# Tuning a minibinder against an acyl-CoA thioesterase

Target, an acyl-CoA thioesterase from Rhodospirillales: MTDPRISEIDPLDAFRTPNAARFATATNIRYEDLDINGHVNHARYLAYIEECRLALRRHLNTSLKLSEDIGWVIGAITIRYHRSVLYPATVRVETRPIHIGRTSFTLGYGLYDGAHCAVTALSRSICLDRAQGNQPVPLPDALAQELRARMNADQYWVA

Starting binder, 64 residues: MSESELVEKLLNFVLKNGYTITIEYIYDPDNDKYLIRVRIYEDDGSLLKEFDSREYDEILEFIS

The site centred on a target strand, I74 to Y81, with its adjoining loops and the helical residues H42 and L46. The binder's first strand ran alongside, its I21, I23 and Y25 forming backbone hydrogen bonds with target Y81, I79 and I77. From the binder's first helix, V7 and E8 met target H42, and L11 met target Y81.

All structures and outcomes here were computed, not measured, and real binding may differ. Each variant was made from, and compared with, the best design so far, called the template.

## 1. I21T

The I21T variant was predicted to bind about as well as the starting design. Binder I21 had rested against target Y81, but the threonine variant could not be placed reliably, leaving the tie uncertain and unexplained. The template stayed.

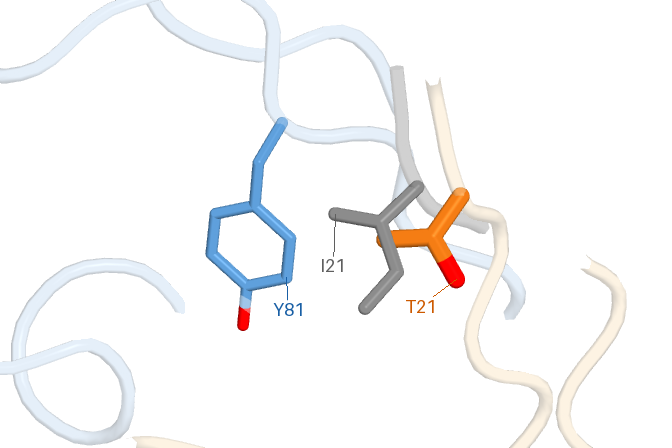
Binder I21T beside target Y81, with the old side chain gray, the new one orange and target residues blue. The close-ups each come from a single predicted structure, whose polar contacts are dashed; the description keeps to bonds found in a majority of the models.

## 2. T22E and I36T

With T22E and I36T, the binder was predicted to bind more strongly. Binder T22 had hydrogen-bonded to target R80; glutamate formed a salt bridge with it and lay against target T78 and R80. Binder position 36, on the second strand, made no lasting target contact either way. The charge pairing was the likelier cause, though neither substitution was tested alone. Both entered the template.

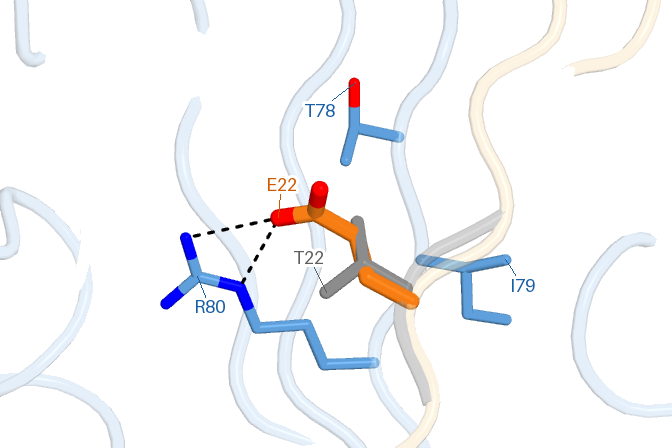
Binder T22E with target T78, I79 and R80.

## 3. I21L

Against the target, I21L performed far better than the template in the predictions. Like isoleucine, leucine bonded to target Y81 through the backbone and touched it with its side chain, so the contacts did not explain the gain. Leucine branches farther from the backbone and may have fitted the ring better. L21 was carried forward.

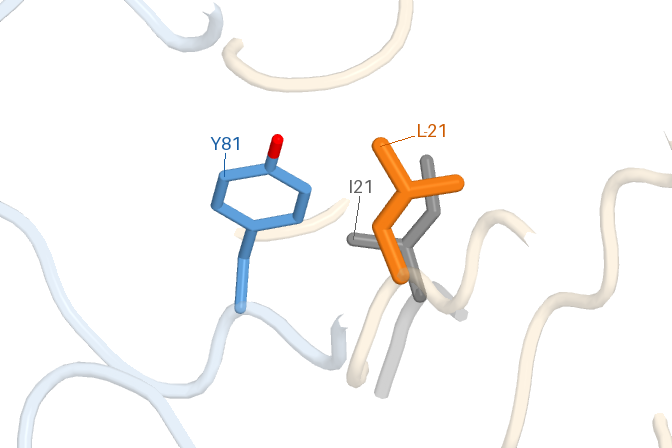
Binder I21L against target Y81.

## 4. E8Q and L11I

Upon E8Q and L11I, the complex was expected to form less readily. In the binder's helix, glutamine replaced a like-charge encounter with target D35 by a hydrogen bond, but lacked glutamate's contacts with target N41. Isoleucine touched target H42 and Y81 as leucine had, and binder S4 gained hydrogen bonds to target H42. This variant alone could not apportion the loss, and it was dropped.

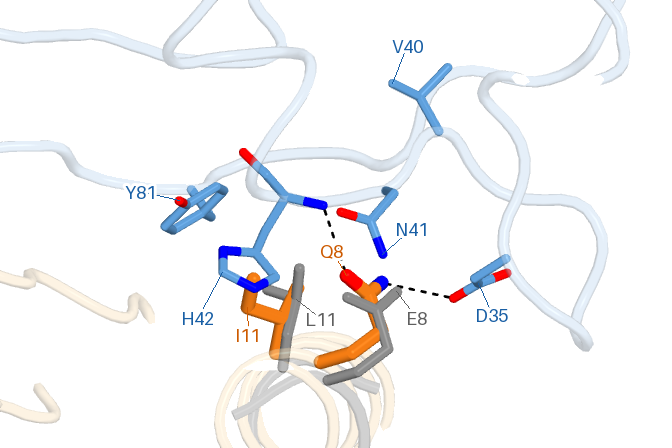
Binder E8Q and L11I with target D35, V40, N41, H42 and Y81.

## 5. V7I and L15V

With V7I and L15V, the template remained the better predicted binder and was kept. Binder position 7 still touched target H42. Binder L15 had leaned against target H82 and R83, whereas the shorter valine only grazed target S84. Lost reach was a plausible cause, though V7I may have contributed.

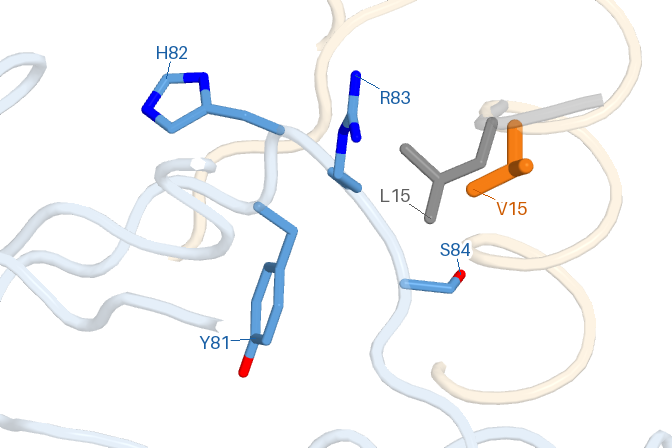
Binder L15V near target Y81, H82, R83 and S84.

## 6. L21A and E24D

L21A and E24D produced far looser predicted binding. Both shortened side chains on the binder's first strand, where L21 had nestled against target Y81 and E24 had only brushed target I77 and T78. No reliable arrangement of the complex emerged, so suspicion of L21A rested on the old contacts. Neither was kept.

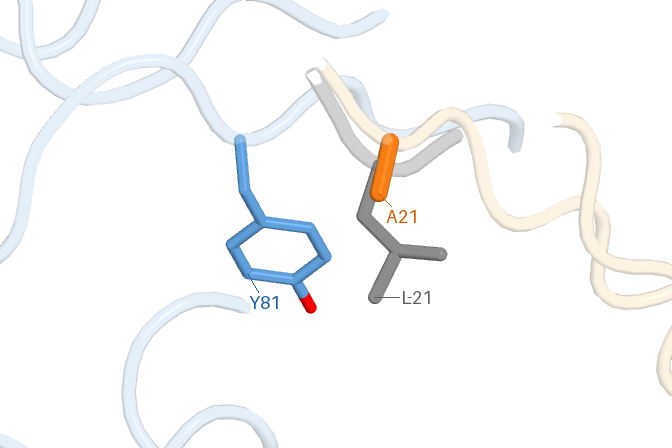
Binder L21A beside target Y81.

## 7. T20P and Y41R

The variant carrying T20P and Y41R was predicted to bind worse. Binder P20 made fuller contact with target R80 and H82, but binder L21 lost its side-chain contact with target Y81. Binder R41 brought positive charge up to target R80, which tyrosine had only skimmed. Repulsion or a strand distorted by proline may have outweighed a new salt bridge between binder D43 and target R16. The template stayed.

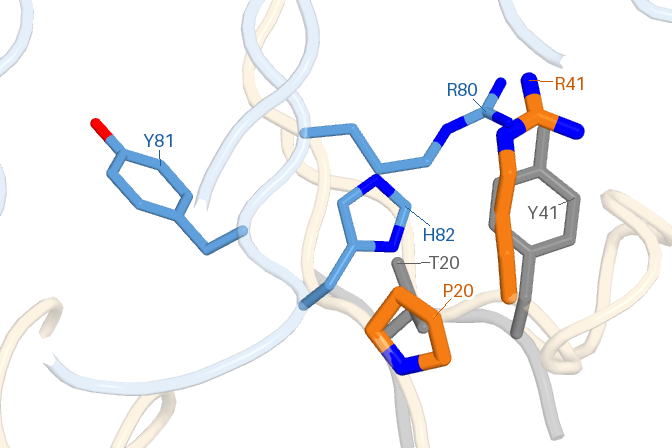
Binder T20P and Y41R around target R80, Y81 and H82.

## 8. E8Q

Evaluated alone, E8Q was predicted to bind more strongly than the template. Glutamine kept glutamate's hydrogen bonds to target N41 and H42 and added one to target D35, while binder Y25 gained contact with target I77. A neutral amide that donates hydrogen bonds probably suited the nearby aspartate better than another acid. This also implicated L11I in the loss in variant 4. Q8 joined the template.

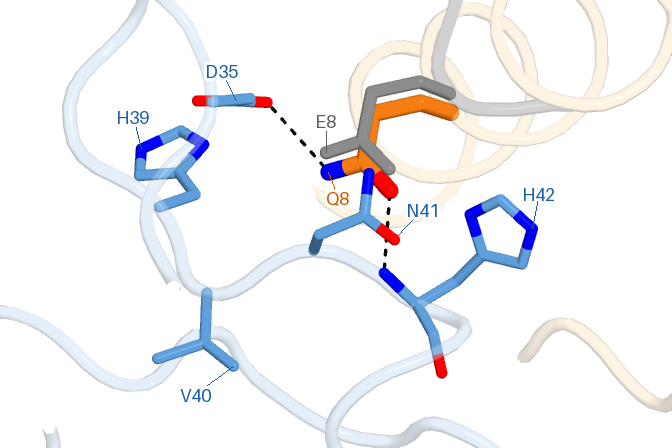
Binder E8Q among target D35, H39, V40, N41 and H42.

## 9. Y25F

Y25F performed on par with the template in the predictions. Phenylalanine preserved the contacts with target L46 and I77 and the backbone bond to the latter, suggesting that the hydroxyl was dispensable on this nonpolar patch. The binder kept Y25.

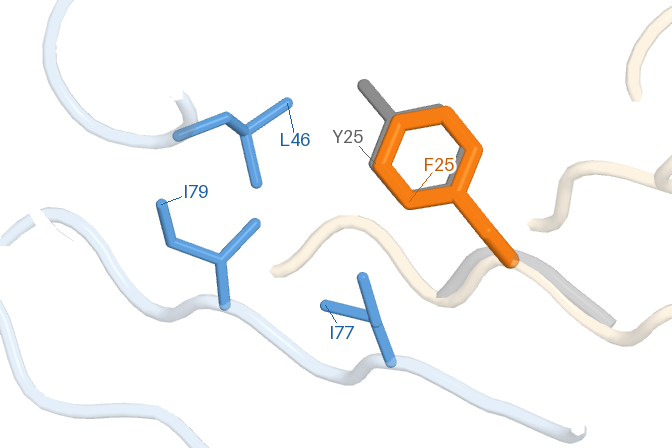
Binder Y25F with target L46, I77 and I79.

## 10. E24Y

Upon E24Y, the complex was expected to form about as readily. Tyrosine lay across target A76 and T78, where glutamate had hardly engaged the strand. Binder T20 gained a hydrogen bond to target H82, while binder Q8 lost its bond to target N41. The extra surface brought no net benefit, and E24 stayed.

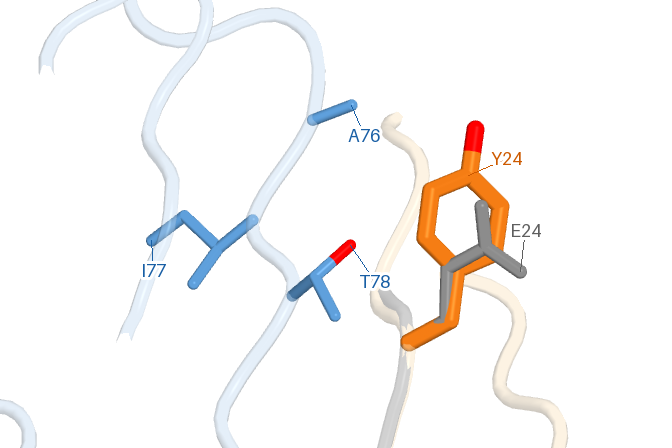
Binder E24Y over target A76, I77 and T78.

## 11. V7D and L15S

V7D and L15S left the template the far better predicted binder. Binder D7 hydrogen-bonded to target H42, but binder S15 no longer held target H82 and R83. Binder Q8 also lost its hold on target N41 and the H42 backbone. Replacing these nonpolar side chains with polar ones may have unseated the helix, and both substitutions were dropped.

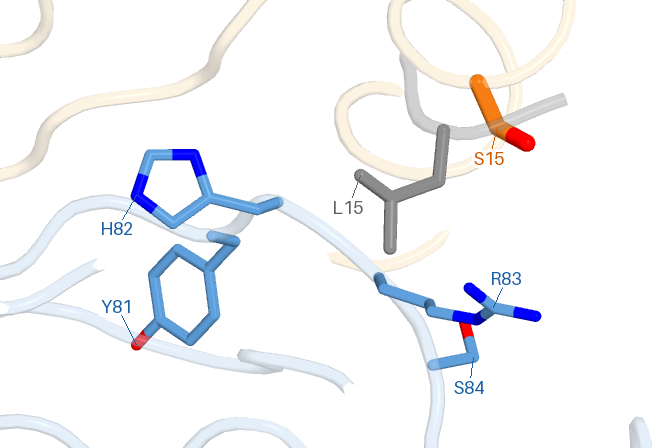
Binder L15S near target Y81, H82, R83 and S84.

## 12. V7T and L21A

V7T and L21A produced far looser computed binding. Binder T7 touched target H42 as valine had. Binder A21 retained the backbone bond to target Y81 but lost the side-chain contact, and binder L15 now touched that tyrosine. The missing leucine was again the likelier cause. The template stayed.

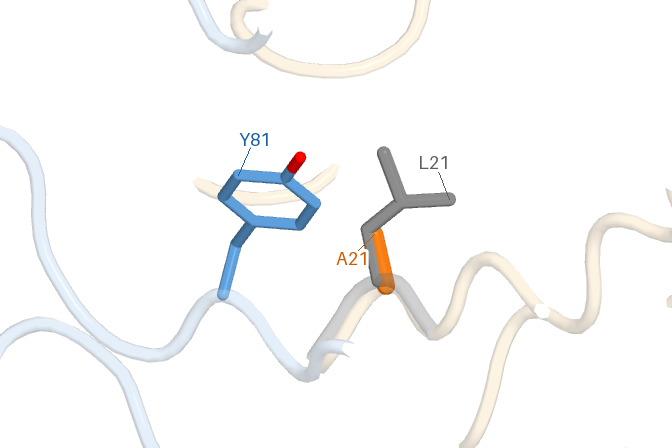
Binder L21A next to target Y81.

## 13. L11Y

The L11Y variant was predicted to bind worse. Tyrosine touched target H42 and Y81 just as leucine had, so the contacts offered no explanation. Together with L11I, this suggested a space that suited leucine's particular shape. The binder kept L11.

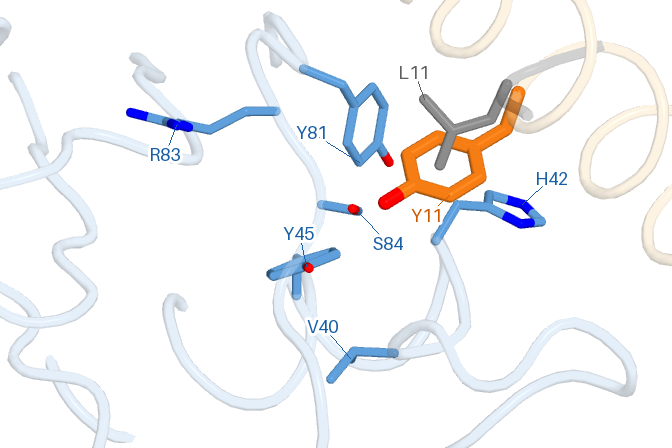
Binder L11Y among target V40, H42, Y45, Y81, R83 and S84.

## 14. Y19F

With Y19F, the binder was predicted to bind as strongly as the template. Either ring at this binder loop position only grazed target Y81, so the hydroxyl probably mattered little. Binder T20 gained a hydrogen bond to target H82 without evident benefit. Y19 stayed.

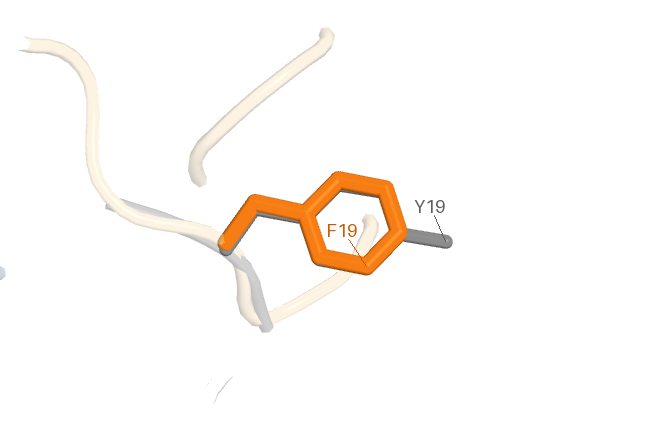
Binder Y19F, with no target residue close enough to be drawn.

## 15. S4T

In the predictions, S4T performed on a level with the template. Near the start of the binder's helix, serine had brushed target H42, and threonine brushed both N41 and H42. Binder Q8 lost its hydrogen bond to target N41 at no apparent cost. S4 was retained.

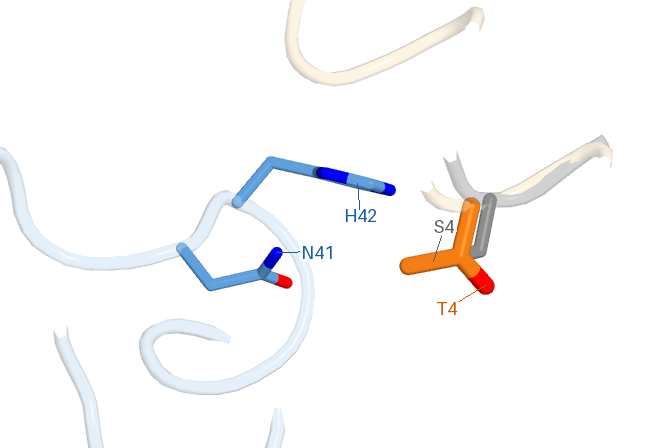
Binder S4T near target N41 and H42.

## 16. L21A

Upon L21A alone, the complex was expected to form far less readily. As in variant 12, the backbone bond to target Y81 survived, the side-chain contact vanished, and binder L15 met the tyrosine instead. L21A was thus sufficient for a large loss, probably because strand pairing could not replace leucine's fit. L21 stayed.

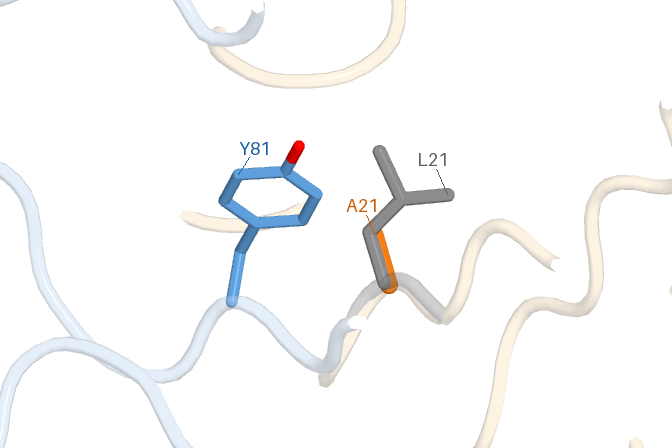
Binder L21A facing target Y81.

## 17. L15E

With L15E, the template was again the better predicted binder and was kept. Glutamate gave up leucine's contacts with target H82 and R83 and formed no lasting salt bridge to that arginine. Binder Q8 lost its hold on target D35 and its bond to target N41, while binder S4 gained bonds to target H42. As with valine and serine, losing leucine's nonpolar reach may have shifted the helix.

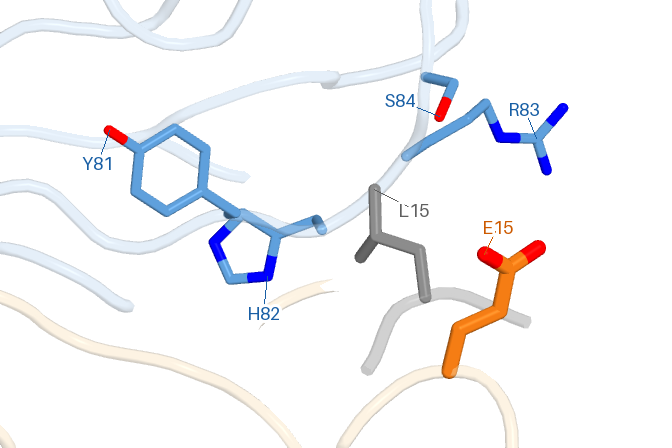
Binder L15E near target Y81, H82, R83 and S84.

## What this target wants

The best design was variant 8, carrying E8Q, I21L, T22E and I36T. It had a confidently modelled interface and was predicted to bind far better than the starting design.

Final binder: MSESELVQKLLNFVLKNGYTLEIEYIYDPDNDKYLTRVRIYEDDGSLLKEFDSREYDEILEFIS

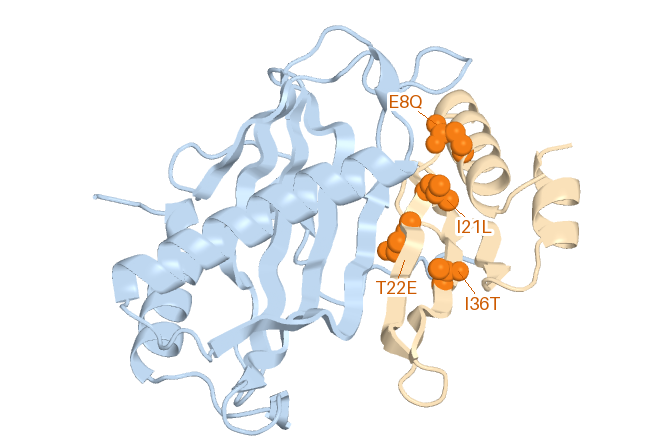
The final complex, with the target pale blue, the binder pale orange and side chains that differ from the start as orange spheres.

The predictions favored a binder strand paired with the target's, with backbone bonds from binder L21, I23, Y25 and Y27 to target Y81, I79, I77 and G75. Around target Y81 they favored leucine at binder positions 21 and 11, with another at 15 reaching target H82 and R83. Either aromatic ring tried at binder position 25 suited target L46 and I77.

Among polar contacts, they favored a neutral amide at binder position 8, beside target D35, N41 and H42, and probably an acid at 22, opposite target R80. Binder N12 also bonded to target D35 and H39, but was never varied. Binder positions 4, 19 and 24 tolerated the single substitutions tried without gain.

The predictions argued against alanine at binder position 21, tyrosine or probably isoleucine at 11, and glutamate at 15. Shorter side chains at 15, replacements for V7, proline at 20 and arginine at 41 also fared poorly, but only in paired substitutions, so their individual costs remained uncertain.